The starting design was an 89-residue minibinder directed against an anti-sigma factor antagonist from an unclassified Streptomyces. All structures and binding effects described here were computed rather than measured, and they could be mistaken.

Target sequence: MANGWTVVEANEEIDIVSAPLVHAAVIRRLAEDHRHFVLDLCSTHFLDSMGLGMIVAVTKRIKTRQGSLRIACSDERLLRVFFLGGLRHIYSFHDSVEQAIAQPPSEEGLAGWPGRRN

Starting binder sequence: SLAERLRRVLEVLLPPGWEVVEFREEPNYIRVRVRVRVRDREITATMRAYLDGSATVVTSEGEEASFFHFAIGVGFIVGFLEDKEERLQ

Co-folded model of the target and the binder:
């Protein structure tokens, strides 16, 4: 853990093979009573609709535990994937893990969930 | 096709042992229902995946949500059902 955050590093591609691995890593940490996560996409070059589905699945689980989830990602093409999925306003996006963990977790982490039609 | 893409998303995102109890192609959407059984209880969620790729979800607890892509809708279903499965055990 770093500054109250649990950092989960994603693969270079989040696809049919790797999405289940990221999901399992988050679920394992939730079982260990971690509640505040940074999903590290800084090395990720590819994210498809299955990757978005995995992210939403873990987001729902985290929110139910009163946790929070931040996204570390500076690649504008990946950020566009979140935009097209209607998820831009759900998460706070940070250019790096260092920036994402700079402030400790707060209660307002997932206030915009469950992703209404906004 | 939409049906092929939707089946692939379900195969990737649904945990082993969960049941797709309905997969019905309608004129304007595909209706999917997912069920999880815990002891003597049954928890479900239903999604309509539209031709434009969008989706709506209704859970057995009456929660409703709309998504720009049906893969996001499946993710929402997974999160809902996993949480309820854990709480009922």
């Amino acid at each position: 853990m770093a500054n109250g955050w649990t950092v989960v590093e994603a693969n270079e591609e989040i696809d049919i093979v790797s999405a289940p691995l990221v999901h399992a890593a988050v679920i394992r940490r939730l079982a260990e009573d971690h509640r505040h996560f940074v999903l590290d996409l800084c090395s990720t070059h590819f994210l498809d609709s299955m990757g978005l589905g995995m992210i939403v699945a873990v987001t729902k689980r985290i929110k139910t535990r009163q946790g929070s989830l931040r996204i570390a990602c500076s690649d504008e093409r990946l950020l566009r994937v979140f935009f097209l999925g209607g998820l831009r306003h759900i998460y706070s996006f940070h250019d790096s893990v260092e920036q994402a963990i700079a402030q400790p977790p707060s209660e307002e982490g997932l206030a915009g969930w469950p992703g209404r039609r906004n | 096709s939409l049906a092929e893409r939707l089946r692939r998303v379900l195969e990737v995102l649904l945990p082993p042992g969960w049941e797709v109890v309905e997969f019905r192609e309608e004129p304007n959407y595909i209706r999917v229902r997912v069920r999880v059984r815990v002891r003597d209880r049954e928890i479900t969620a239903t999604m309509r995946a539209y031709l434009d790729g969008s989706a709506t979800v209704v859970t057995s607890e009456g929660e409703e949500a709309s998504f720009f892509h049906f893969a996001i809708g499946v993710g929402f279903i997974v999160g809902f059902l996993e949480d309820k499965e854990e709480r009922l055990q």

The binder laid its second helix across a largely helical face of the target. Near the start of that helix, binder Ile72 sat against target Leu52, Val56 and Gly85, while binder Phe76 met Val56, Lys60 and Trp113. Farther along, the chemistry turned polar, with binder Glu82 and Glu86 facing target Arg61 and Arg65. To one side, Val9 and Val12 of the binder's first helix rested on target Met50, and elsewhere binder Glu63 formed a salt bridge with target Lys60.

Each new design was made from the best one so far, called the template, and compared with it.

## Design 1: positions 79 and 86

With glutamate in place of Gly79 and arginine in place of Glu86, predicted affinity for the target fell sharply. Both positions lay in the binder's second helix. Gly79 had only grazed target Ala57, Lys60 and Arg61, whereas Glu86 had formed salt bridges with Arg61 and Arg65. The variant could not be placed on the target with confidence.

A glycine facing a partner may leave little room for a side chain, and an arginine facing arginines invites repulsion. Either could have contributed, and the starting design remained the template.

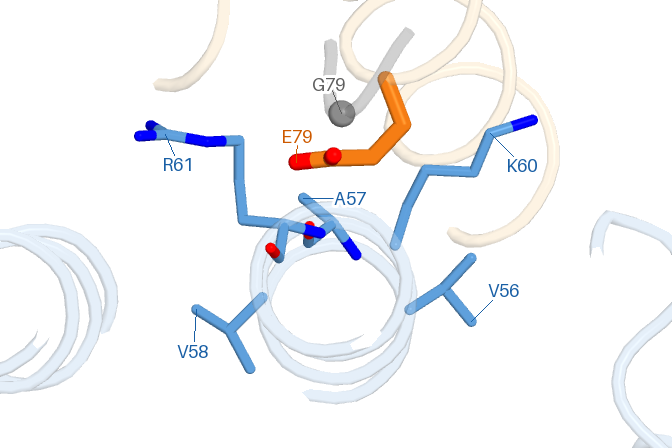
Glutamate in place of Gly79 near target Ala57, Lys60 and Arg61, with the old residue in gray, the new side chain in orange and target residues in blue. Throughout, dashed lines are the polar contacts of just the one model drawn; the text goes by what most predictions agree on, which may be fewer bonds.

## Design 2: positions 50 and 68

Modelled engagement of the target intensified with phenylalanine in place of Tyr50 and leucine in place of Phe68. Binder position 50, in the third strand, made no lasting target contact with either side chain. In the loop before the second helix, Phe68 had touched target Gly85, and Leu68 reached Gly86 as well.

Glycines leave their backbone exposed, and the smaller leucine may have settled against it more closely than a rigid ring. However, losing the hydroxyl at position 50 could have mattered within the binder, so neither replacement could claim the gain alone. Both entered the template.

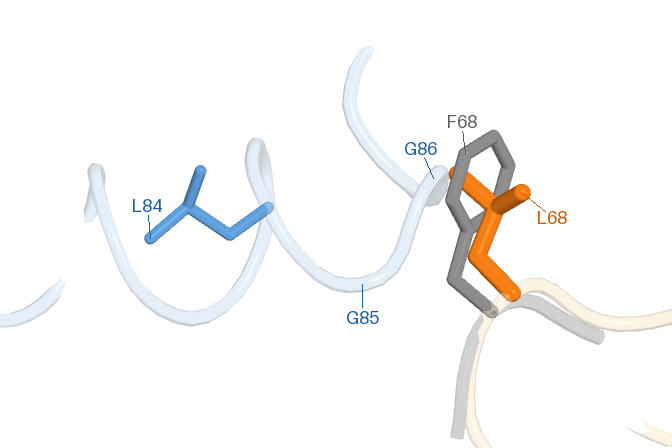
Leucine in place of Phe68, beside target Leu84, Gly85 and Gly86.

## Design 3: position 15

Serine in place of Pro15 raised the binder's predicted affinity. Neither residue kept up a contact with the target from this loop after the first helix. Far along the chain, however, binder Arg87 gained a hydrogen bond to the backbone of target Thr64.

Proline restricts the backbone, so serine may have let the binder settle a little differently, though the contacts did not establish that link. Ser15 was carried forward.

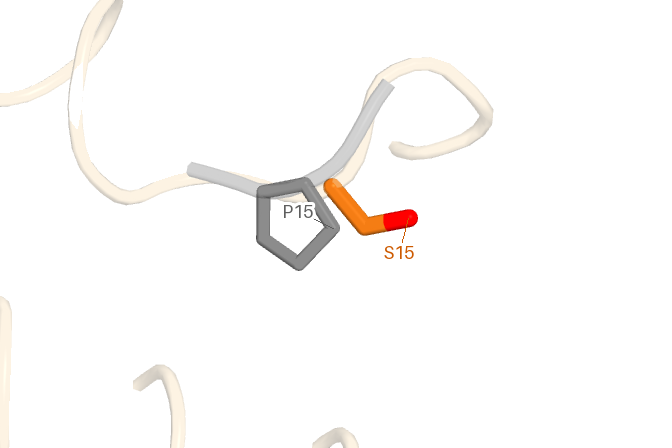
Serine in place of Pro15, with no target residue near enough to be drawn.

## Design 4: position 67

The computed effect of leucine in place of Phe67, judged against the template, was a large reduction in binding. Phe67, in the binder's fifth strand, had made no consistent target contact, yet the variant had no reliable placement on the target.

The contacts therefore did not explain the loss. One possibility was that the aromatic ring supported the binder's own structure just ahead of its binding loop and helix. Phe67 was kept.

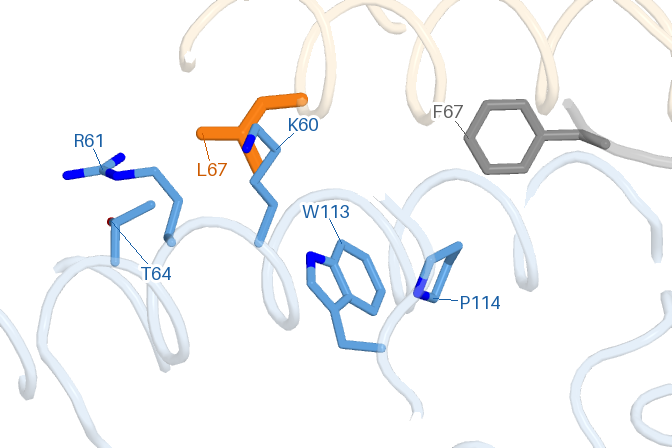
Leucine in place of Phe67, with the variant laid onto the earlier design's pose near target Lys60, Arg61, Thr64, Trp113 and Pro114.

## Design 5: positions 78 and 86

Together, phenylalanine in place of Val78 and methionine in place of Glu86 were expected to weaken the complex greatly. In the second helix, Val78 had rested on target Ala57, and the larger Phe78 also reached His23. Met86 merely brushed target Arg61, and the salt bridges to Arg61 and Arg65 were gone.

Methionine has a long side chain but no charge to offer an arginine, which plausibly accounted for some of the loss. The ring at position 78 might also have been too bulky, but it was not tested alone. Neither replacement was adopted.

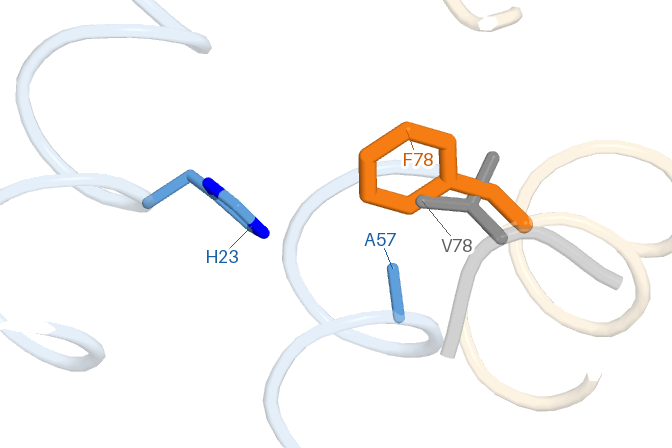
Phenylalanine in place of Val78, next to target His23 and Ala57.

## Design 6: position 86

With arginine in place of Glu86 as the only change, predicted affinity dropped steeply. Where the binder's glutamate had paired with target Arg61 and Arg65, a positive charge now sat close to Arg65.

Trading attraction for repulsion was the likely cause. This replacement might thus have been enough to account for the loss in Design 1, leaving the effect of Glu79 unknown. The template retained Glu86.

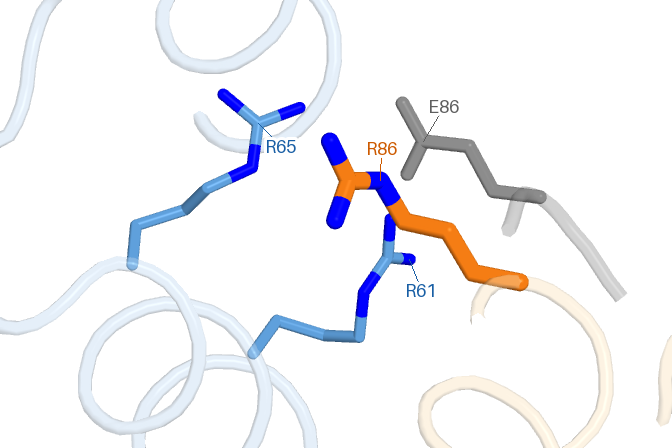
Arginine in place of Glu86, facing target Arg61 and Arg65.

## Design 7: position 80

The variant with tyrosine in place of Phe80 was predicted to engage the target about as well as the template. Both rings lay against target Lys60 from the binder's second helix.

An aromatic ring can rest along the hydrocarbon part of a lysine, and the added hydroxyl apparently neither disturbed that arrangement nor found a useful partner. Phe80 stayed.

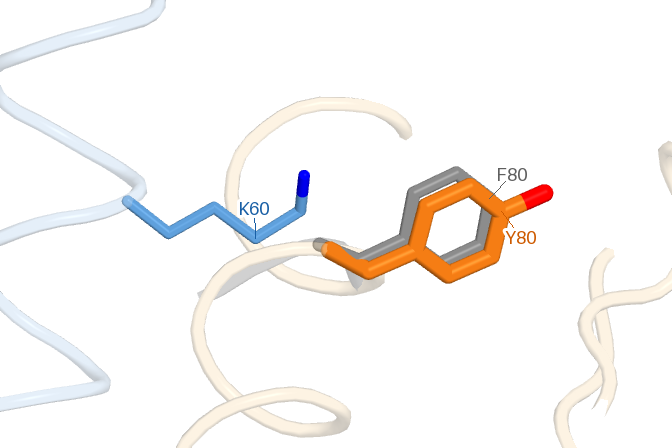
Tyrosine in place of Phe80, alongside target Lys60.

## Design 8: position 82

Aspartate in place of Glu82 lowered modelled affinity. The shorter acid still leaned on target Arg61 and formed a salt bridge with it, but the hydrogen bond to target His23 disappeared.

The charge was unchanged, so reach seemed to be the issue. Glutamate's extra methylene probably let it serve the histidine as well as the arginine. The template kept Glu82.

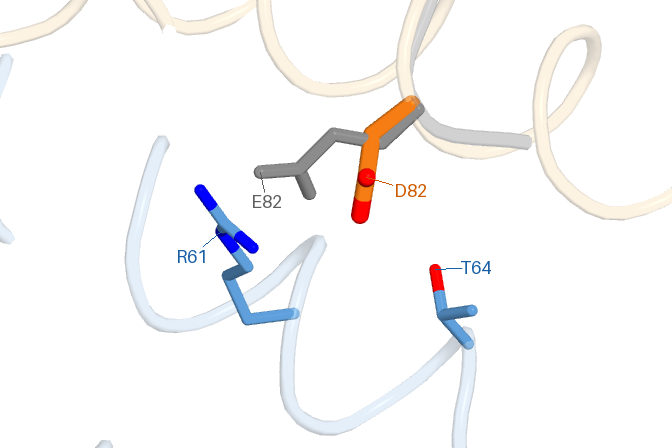
Aspartate in place of Glu82 near target Arg61 and Thr64, with the old binder laid onto the new pose.

## Design 9: position 72

The predicted effect of leucine in place of Ile72 was a large improvement in binding. Leu72 preserved the contacts with target Leu52, Val56 and Gly85 and extended to Leu87. Elsewhere, binder Phe80 lost touch with target Lys60, and binder Asp83 and Arg87 lost hydrogen bonds to Thr64.

Leucine is the same size as isoleucine but branches farther from the backbone, which may have fitted this hydrophobic pocket better. It also tends to suit helices. Those advantages apparently outweighed the lost contacts, and this design became the template.

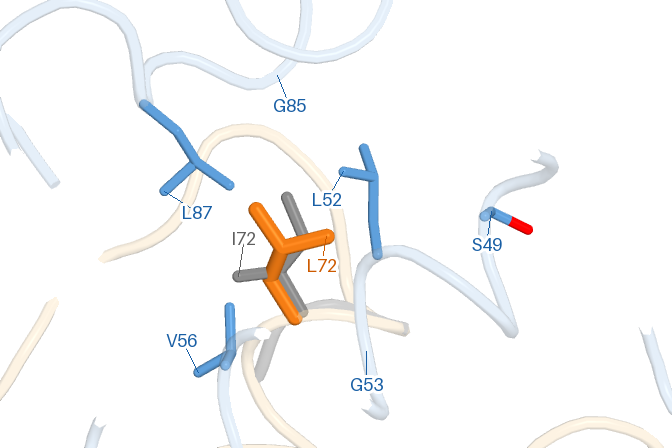
Leucine in place of Ile72, among target Leu52, Val56, Gly85 and Leu87.

## Design 10: position 28

Glutamate in place of Asn28 was expected to leave the complex essentially unchanged. This binder loop position had no sustained target contact before or after, so the added charge presumably had nothing to pair with. It was not carried forward.

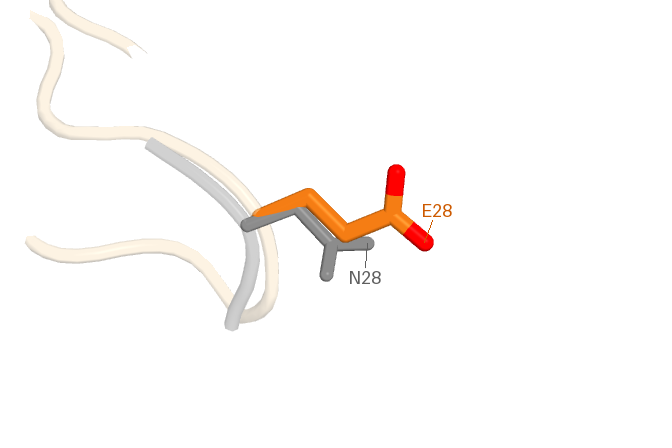
Glutamate in place of Asn28, with no target residue close enough to appear.

## Design 11: position 9

With alanine in place of Val9, computed affinity held roughly steady. The smaller residue still touched target Met50 from the binder's first helix, although nearby binder Leu13 lost its contact with target Gly53.

Methionine is flexible and may have accommodated either small hydrophobic partner. Val9 remained in the template.

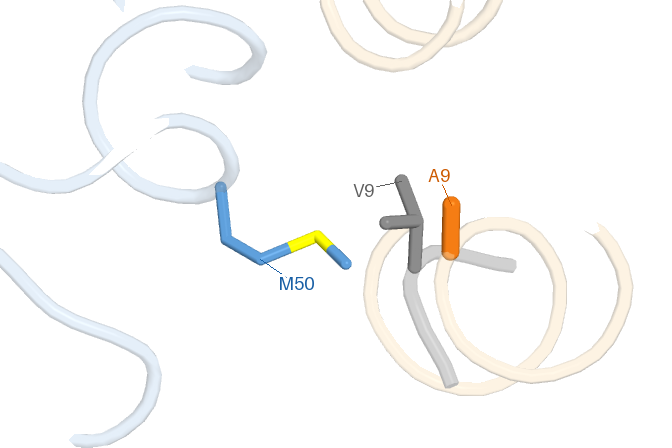
Alanine in place of Val9, against target Met50.

## Design 12: positions 28 and 68

Predicted engagement persisted with little change when the binder carried glutamate in place of Asn28 and arginine in place of Leu68. Glu28 again stayed clear of the target, while Arg68 lay against target Gly85 and Gly86, as leucine had.

Since Glu28 alone had been neutral, position 68 appeared to tolerate a charge. Arginine's hydrocarbon stem could have covered the glycines while its tip stayed in water. The template was unchanged.

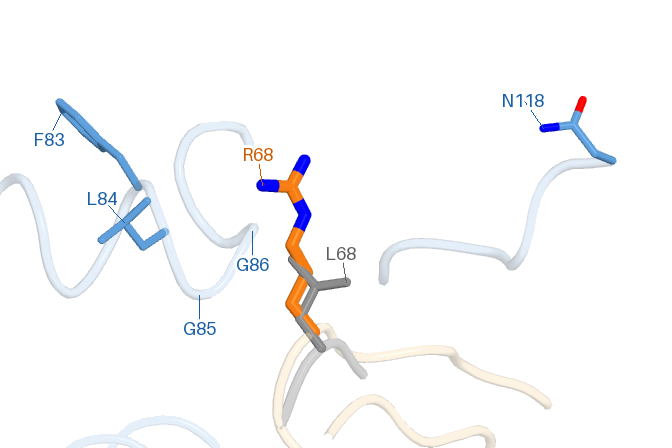
Arginine in place of Leu68, near target Leu84, Gly85, Gly86 and Asn118.

## Design 13: position 83

Tyrosine in place of Asp83 cut predicted affinity severely. Both side chains rested on target Thr64 from late in the second helix, so the contacts offered no direct explanation.

With target Arg61 and Arg65 nearby, the aspartate may have supplied useful negative charge without a distinct salt bridge, or the ring may have been too large. Asp83 was retained.

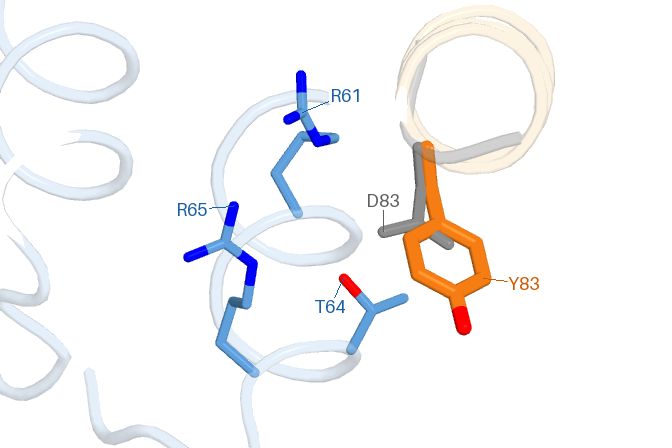
Tyrosine in place of Asp83, near target Arg61, Thr64 and Arg65.

## Design 14: positions 28 and 68

The modelled effect on binding of glutamate in place of Asn28 and glutamine in place of Leu68 was about neutral. Glu28 remained off the interface, and Gln68 kept the contacts with target Gly85 and Gly86.

Hydrophobic, charged and neutral polar side chains had now fared alike at binder position 68, suggesting that this stretch of target backbone cared little about polarity. Neither replacement was taken up.

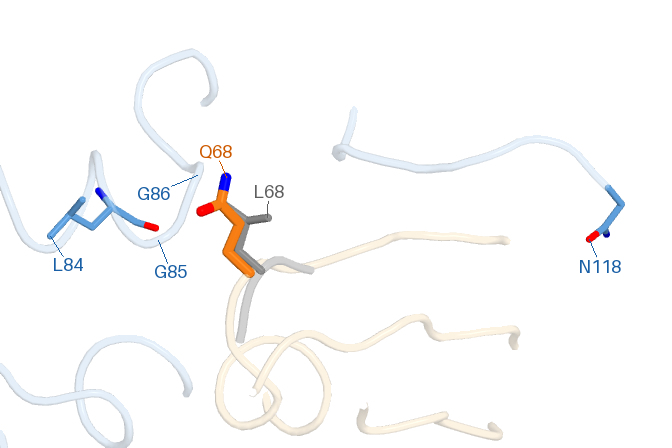
Glutamine in place of Leu68, near target Leu84, Gly85, Gly86 and Asn118.

## Design 15: position 60

Glutamine in place of Ser60 was expected to leave the complex about as strong as before. Neither residue held a target contact from this binder loop. Binder Ala65 picked up a contact with target Trp113, apparently too minor to matter, and Ser60 stayed.

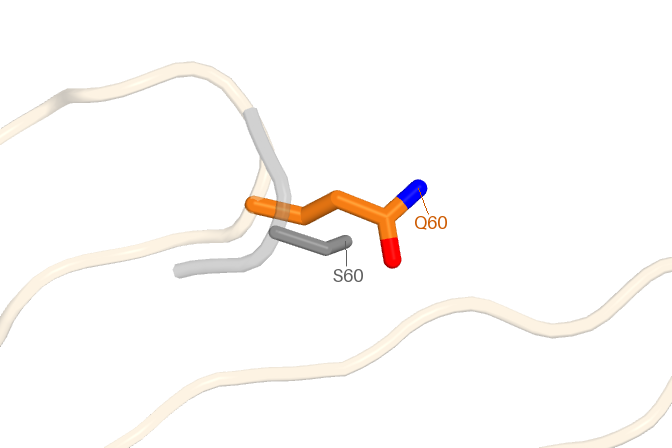
Glutamine in place of Ser60, with no target residue within drawing distance.

## Design 16: position 86

With lysine in place of Glu86, predicted affinity went down sharply. The template's salt bridges to target Arg61 and Arg65 gave way to a complex that could not be modelled with confidence.

Every design that removed this glutamate had suffered a large predicted loss, whether the substitute was positive or uncharged. The simplest reading was that the target's arginines favored an acidic partner. Glu86 was kept.

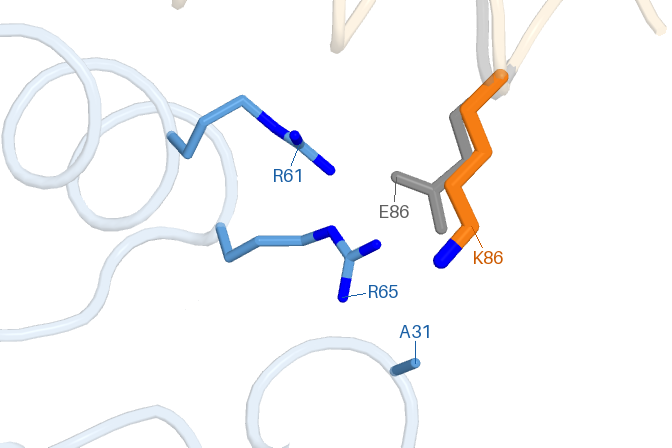
Lysine in place of Glu86, near target Ala31, Arg61 and Arg65.

## The resulting binder

The best design overall was Design 9, which carried Ser15, Phe50, Leu68 and Leu72. It was predicted to bind far better than the starting design, and its interface was modelled with confidence.

Final binder sequence: SLAERLRRVLEVLLSPGWEVVEFREEPNYIRVRVRVRVRDREITATMRAFLDGSATVVTSEGEEASFLHFALGVGFIVGFLEDKEERLQ

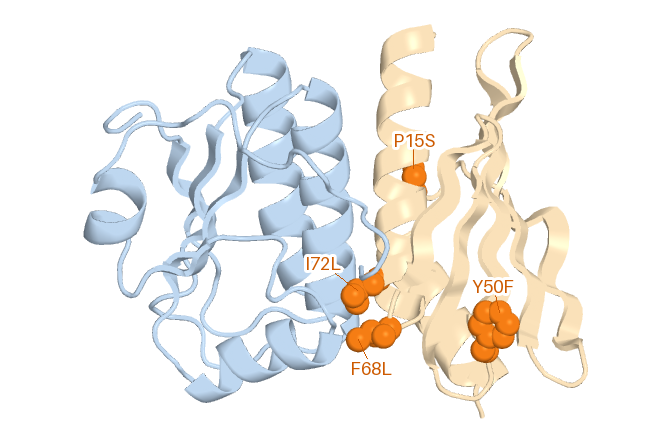
The whole final complex, with the target in pale blue, the binder in pale orange and side chains that differ from the start as orange spheres.

## What the predictions favored

The predictions favored a helix with a hydrophobic anchor at one end and acids at the other. The target pocket of Leu52, Val56, Gly85 and Leu87 preferred leucine to isoleucine at binder position 72. Target Arg61 and Arg65 called for glutamate at 86, while position 82 needed glutamate's length to reach His23 too. Aspartate at 83, beside target Thor64's arginine neighbors, fared much better than tyrosine. Binder Phe67, which touched target Asn118 in the final model, was also worth preserving, possibly for structural reasons.

There was more freedom at binder positions 9, 28, 60, 68 and 80, where the alternatives tried as neutral designs offered no predicted gain. The changes to avoid were a positive charge at 86, a shorter acid at 82, tyrosine at 83 and leucine at 67. Larger residues at 78 and 79 remained unresolved, having been tried only alongside the loss of Glu86.